Scientist: The binder covers a mostly helical patch, rich in arginine and histidine and with a tyrosine among them, on a PucR C-terminal helix-turn-helix domain-containing protein from Streptomyces.

The target sequence is: MPHTTPPIPGEGSAPATLERLLAAVPADVRAVFSARTLRPLLPEHDRTGTLLHTLETFLHHDASWSRTAAALHLHVNTVRYRIHRIEHLTGRDLTRLSHRLDLRAALLCRAGAGEGAA

The starting minibinder, 74 residues long, is: DRREEFLRFLDDLERELFGGDEEETEEEIAPKEEPLDFIDEHPRLFFENDEEERLFREARRRFRRRLRRLRRRR

Co-folded model of the target and the binder:
Amino acid sequence: MPHTTPPIPGEGSAPATLERLLAAVPADVRAVFSARTLRPLLPEHDRTGTLLHTLETFLHHDASWSRTAAALHLHVNTVRYRIHRIEHLTGRDLTRLSHRLDLRAALLCRAGAGEGAA
Amino acid sequence: DRREEFLRFLDDLERELFGGDEEETEEEIAPKEEPLDFIDEHPRLFFENDEEERLFREARRRFRRRLRRLRRRR
């Protein structure tokens, strides 16, 4: 194979976190993964970004409705129905770890694209 | 105060259903009705007492009436 894998970014050693591991994935692959995974929550489909922000906060707080509600300054019921809407739109079940990991990875891939540009 | 917090939830819900500056199409209105059905179908998840359920059902009737009026505009 004439094509070689680009060097892994960072300190020249293996990544120690999911975020660092994903940063080693080629940018075009990260962009496609994040766009496809998050499609119904992106501005083309949710102009406010409200569901995407709620999802980010929910995953940051280990899928806790109450901590998410506190962080967003919302009633817990608002978080509950937004999470249900996210599940409906994405076809994901947020009680399942594998589904939360896919969404978390997609969010990291999306955020890393912006950091790469800086 | 738990009642005050629940009324705040209803205010937030109303704002999410109707507060956008560009809520002009049926496509933008129809997806917003799904949360009303979800909440009503899961009373033990959303309501701690009969008063909260009554308050939601009163708000739900008001919101659905408003949505019907928006759909009838040409």

How do they meet?

Colleague: The structures and outcomes here are all computed, so every effect on binding is a prediction, not a measurement. In the binder's first helix, Phe9 lies against the target's His75, Asn77, Thr78 and Tyr81, while Leu13 and Glu16 also reach Tyr81. From the second helix, Pro35 meets that same tyrosine, and Glu34 and Phe38 meet target His84. Binder loops reach the target's Arg47, Asn77 and Arg80.

Scientist: Taking that design as the baseline, what does Asp12Ser do in the binder's first helix?

Colleague: Predicted affinity decreases sharply. Asp12 only grazes target Leu74, Thr78 and Tyr81, yet the serine mutant has no reliable placement. Such light contacts don't explain the loss.

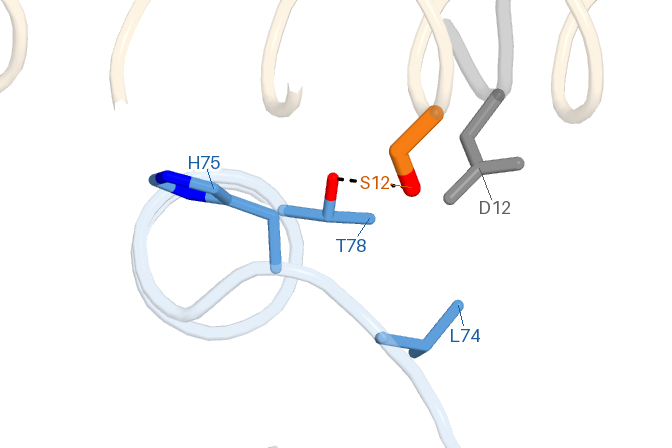
Asp12Ser is shown near target Leu74, His75 and Thr78, with the old side chain gray, the new one orange and target residues blue. Dashes in these pictures mark polar contacts in a single prediction; only those that persist from model to model count as bonds in the text.

Scientist: What about Phe9Leu + Leu45Trp?

Colleague: That mutant ranks far lower and finds no dependable binding position. Leucine may cover less of the surface under the Phe9 ring, while a bulky tryptophan could disturb the loop whose backbone hydrogen-bonds to target Arg80. Either swap could be responsible.

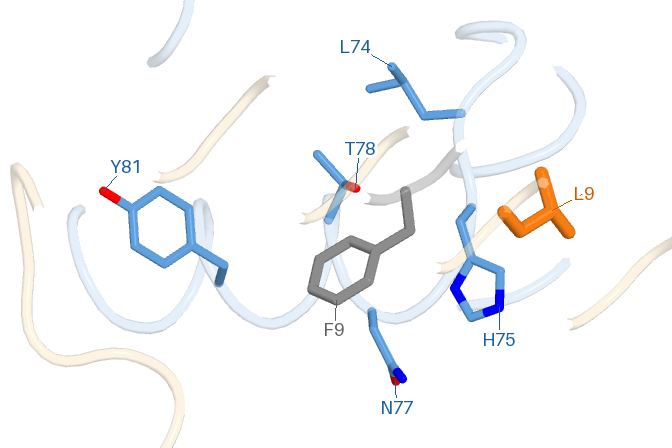
Phe9Leu is shown with target Leu74, His75, Asn77, Thr78 and Tyr81.

Scientist: And Glu22Tyr + Phe38Asn?

Colleague: The modelled interaction gets much weaker, and the pose becomes uncertain. Tyrosine cannot keep the salt bridge from loop residue Glu22 to target Arg47, and asparagine has no ring to set against target His84. The two effects can't be separated.

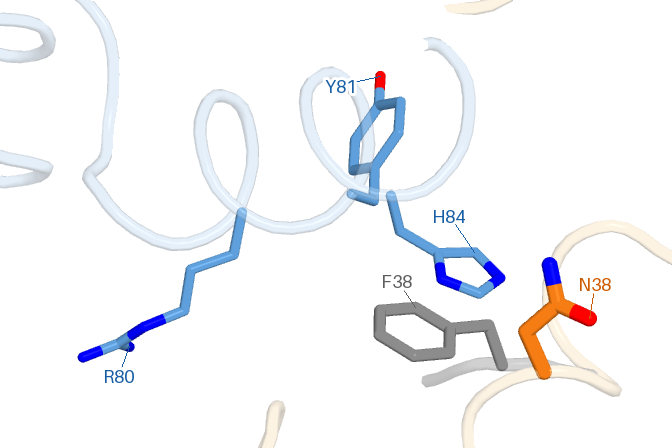
Phe38Asn is overlaid on the baseline pose beside target Arg80, Tyr81 and His84.

Scientist: How does Phe6Met fare in the first helix?

Colleague: It is expected to be a much weaker binder, with no convincing pose. Phe6 merely brushes target His75 and Asn77, so the contacts offer little explanation. Perhaps its ring supports the binder's own shape.

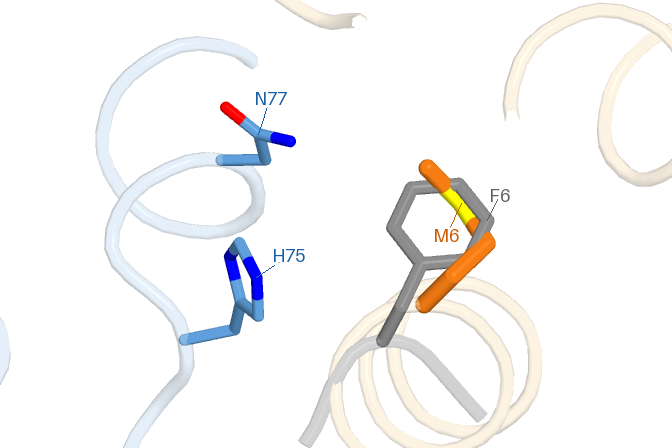
Phe6Met is shown beside target His75 and Asn77.

Scientist: What happens with Phe38His?

Colleague: Predicted affinity is far lower. A smaller, more polar ring replaces the one resting on target His84, and the binder no longer settles clearly on the target. In this sequence, it may depend on that hydrophobic contact.

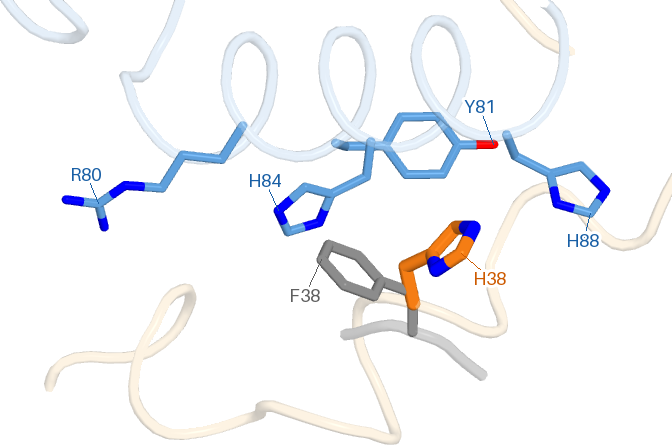
Phe38His is shown among target Arg80, Tyr81, His84 and His88.

Scientist: And Phe9Arg?

Colleague: It ranks far lower, so the starting design remains the baseline. No trustworthy pose emerges. A flexible, positive side chain is probably a poor substitute for a broadly packed ring, especially facing an arginine-rich surface.

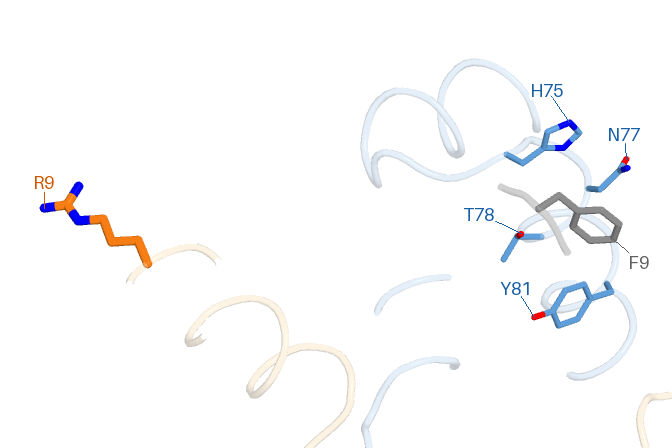
Phe9Arg is overlaid on the baseline pose with target His75, Asn77, Thr78 and Tyr81.

Scientist: What does Pro31Ser do in the second helix?

Colleague: Predicted affinity increases greatly, and this mutant becomes the baseline. Serine, like proline, only skims target Arg85, and binder Pro35 loses its packing on target Tyr81, so the contacts don't account for the gain. Removing proline's backbone constraint may let the helix sit more comfortably.

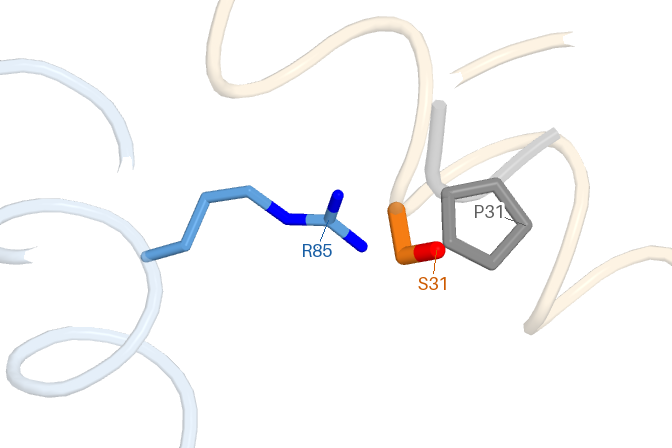
Pro31Ser is shown next to target Arg85.

Scientist: With Ser31 in place, what about Phe38Leu?

Colleague: It ranks about the same and isn't kept. Leucine still rests on target His84. Binder Ser31 gains a hydrogen bond to target Arg85, and binder Lys32 engages target Tyr81 and Arg85. However, Tyr81 loses its packing with binder Phe9 and its hydrogen bond with Glu16, and binder Glu34 loses its bond to His84. These changes may cancel out.

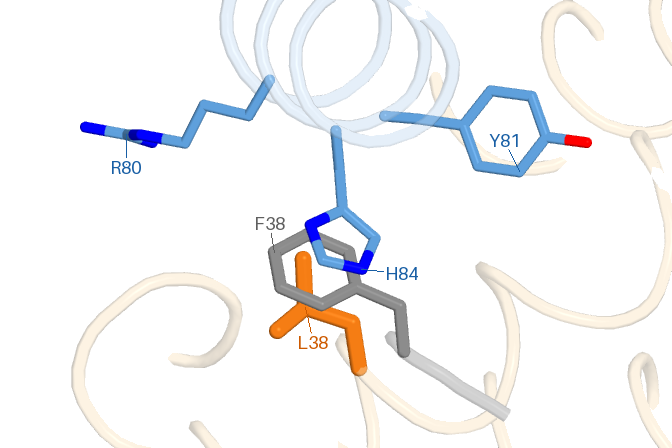
Phe38Leu is shown with target Arg80, Tyr81 and His84.

Scientist: And Asp12Asn?

Colleague: Predicted affinity is essentially unchanged, and the baseline stays. The amide hydrogen-bonds to target Tyr81, which aspartate hardly reaches, but binder Glu34 stops packing against target His84. An added hydrogen bond need not bring a net gain.

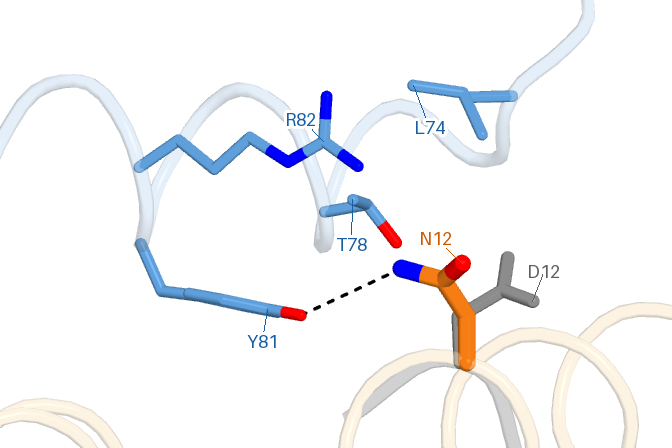
Asp12Asn is shown with target Leu74, Thr78, Tyr81 and Arg82.

Scientist: How does Phe38His fare on this baseline?

Colleague: It ranks higher and is carried forward. Histidine keeps the contact with target His84. Binder Ser31 now hydrogen-bonds to target Arg85 and touches Leu89, and binder Asp12 leans on target Thr78. This seems to outweigh losing Phe9's packing and Glu16's hydrogen bond on target Tyr81, plus Glu34's packing on His84. The same swap ranks far lower alongside Pro31, so its effect depends on position 31.

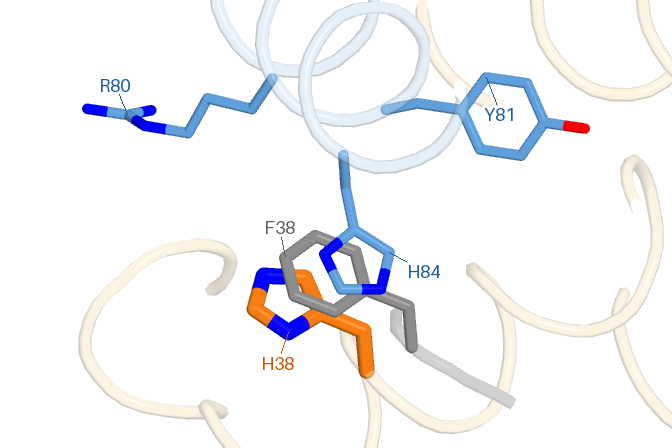
Phe38His is shown beside target Arg80, Tyr81 and His84.

Scientist: What about Glu16Gln + Leu17His in the first helix?

Colleague: The modelled interaction gets far weaker, leaving no reliable pose. Glu16 lies against target Tyr81 and Arg82 and forms a salt bridge with the latter, which neutral glutamine cannot do. That is a plausible cause, though replacing Leu17, at the fringe of Tyr81, may matter too.

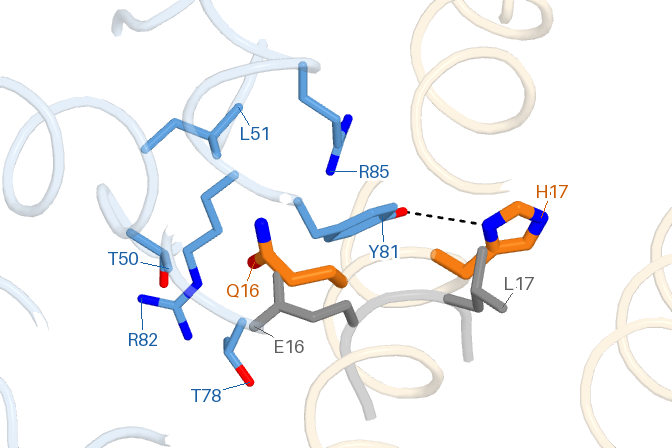
Glu16Gln + Leu17His is shown with target Thr50, Leu51, Thr78, Tyr81, Arg82 and Arg85.

Scientist: And His38Phe + Leu67Arg?

Colleague: This mutant is expected to be a stronger binder and becomes the baseline. Phenylalanine sits on target His84 as histidine does, and a close approach between binder Lys32 and target Arg85, both positive, disappears. Position 67, in the third helix, makes no lasting target contact either way. Still, only Arg67 distinguishes this design from the lower-ranked Pro31Ser mutant, which suggests it helps indirectly.

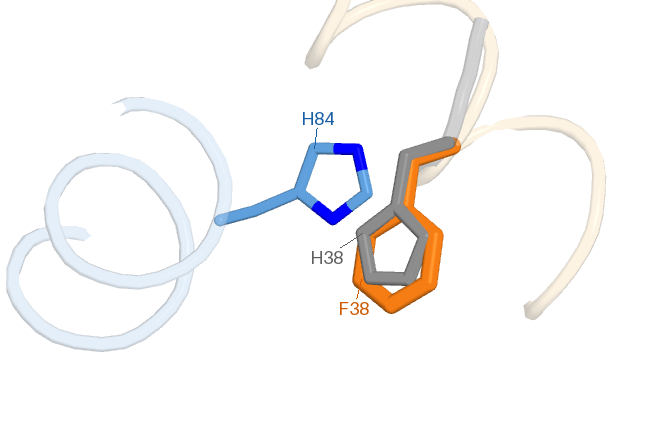
His38Phe is shown against target His84.

Scientist: What does Glu16Ile + Leu17Tyr do?

Colleague: Predicted affinity decreases steeply, and the binder's placement is uncertain. Isoleucine cannot pair with the charge of target Arg82, and tyrosine adds bulk near target Tyr81. The salt bridge again looks important, but position 17 again changes with it.

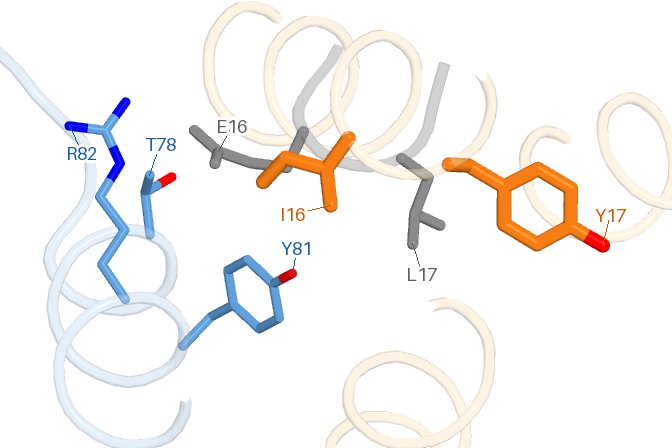
Glu16Ile + Leu17Tyr is shown with target Thr78, Tyr81 and Arg82.

Scientist: How about Lys32Glu in the second helix?

Colleague: It ranks far lower. Lys32 lies along target Arg85 and makes a backbone hydrogen bond with target Tyr81, whereas glutamate holds no stable contact. Binder Ser31 also loses its bond to Arg85, and Glu34 and Pro35 lose their packing on target His88 and His84. Binder Leu45 gains a backbone bond to target Arg80, apparently too little to compensate. An acid looks suited to this positive surface, but here it seems to unseat the helix.

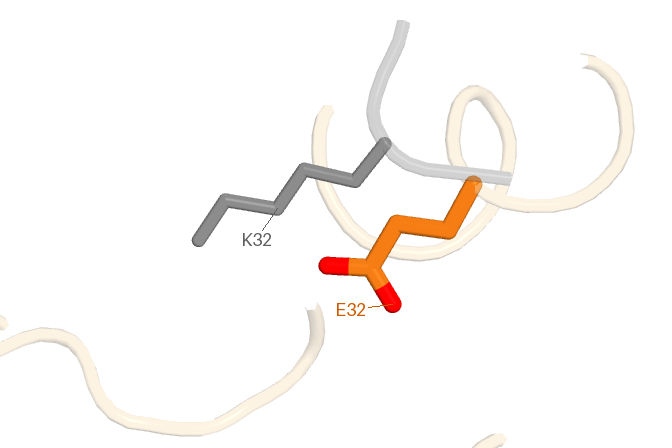
Lys32Glu is shown with the old binder overlaid on the new pose and no target residue near enough to draw.

Scientist: And Leu13Val + Glu34Gln?

Colleague: Predicted affinity is lower, so neither swap is kept. Valine still touches target Tyr81, while glutamine hydrogen-bonds to target His88 instead of His84. Binder Glu16 gains a salt bridge to target Arg85 but loses packing on Arg82, binder Leu36 meets Tyr81, and Lys32 brings its positive charge near Arg85. The rearranged fit may be poorer, though neither swap can be singled out.

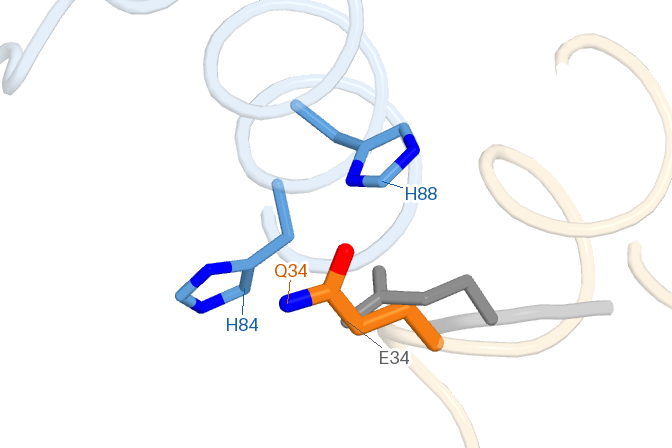
Glu34Gln is shown with target His84 and His88.

Scientist: What about Phe9Tyr + Phe46Asn?

Colleague: It is expected to be a far weaker binder, without a credible pose. Tyrosine adds a hydroxyl where Phe9 meets target His75, Asn77 and Thr78. Asparagine removes the loop's ring from target Asn77 and Arg80. Either could spoil the packing.

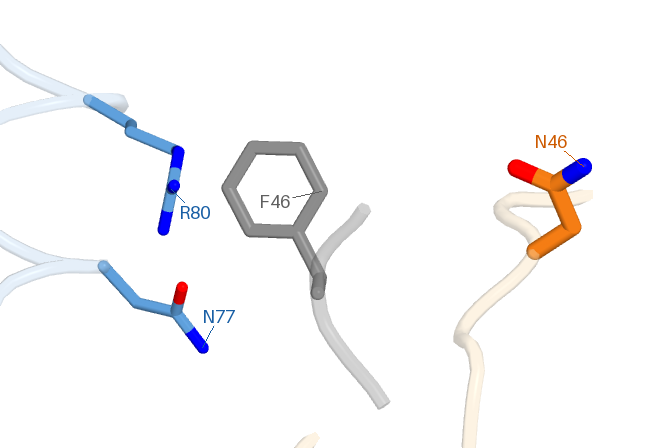
Phe46Asn is overlaid on the baseline pose beside target Asn77 and Arg80.

Scientist: Which design ranks highest overall?

Colleague: Pro31Ser + Leu67Arg, with a confidently modelled interface and far higher predicted affinity than the start.

Its sequence is: DRREEFLRFLDDLERELFGGDEEETEEEIASKEEPLDFIDEHPRLFFENDEEERLFREARRRFRRRRRRLRRRR

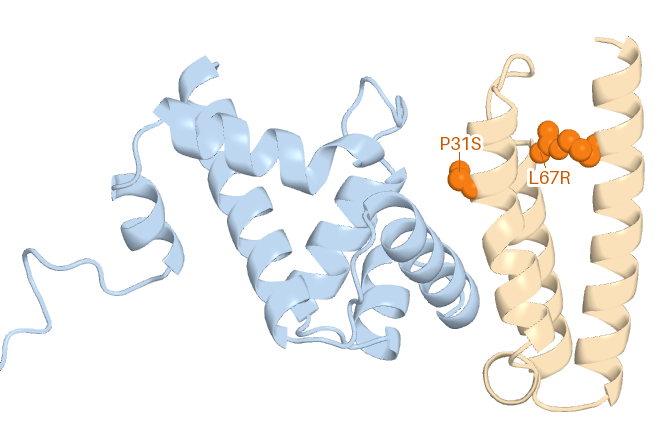
The whole final complex is shown with the target pale blue, the binder pale orange and side chains that differ from the start as orange spheres.

Scientist: So what does this target want from a binder?

Colleague: The predictions favor hydrophobic packing bordered by well-placed acids. Binder Phe9 and Phe46 set rings around target Asn77, while Leu13 and Pro35 cover target Tyr81. Glu16 pairs with target Arg82, and Glu34 hydrogen-bonds to target His84, though neither acid is swapped alone. Near target Arg85, the binder does better with serine than proline at 31, and with lysine than glutamate at 32. Once Ser31 is present, position 38 accepts phenylalanine, leucine or histidine against His84, and position 12 accepts aspartate or asparagine.

On the starting design, the predictions disfavor arginine at 9, methionine at 6 and serine at 12, so even lightly touching residues deserve care. They also argue against adding an acid simply because the target surface is positive.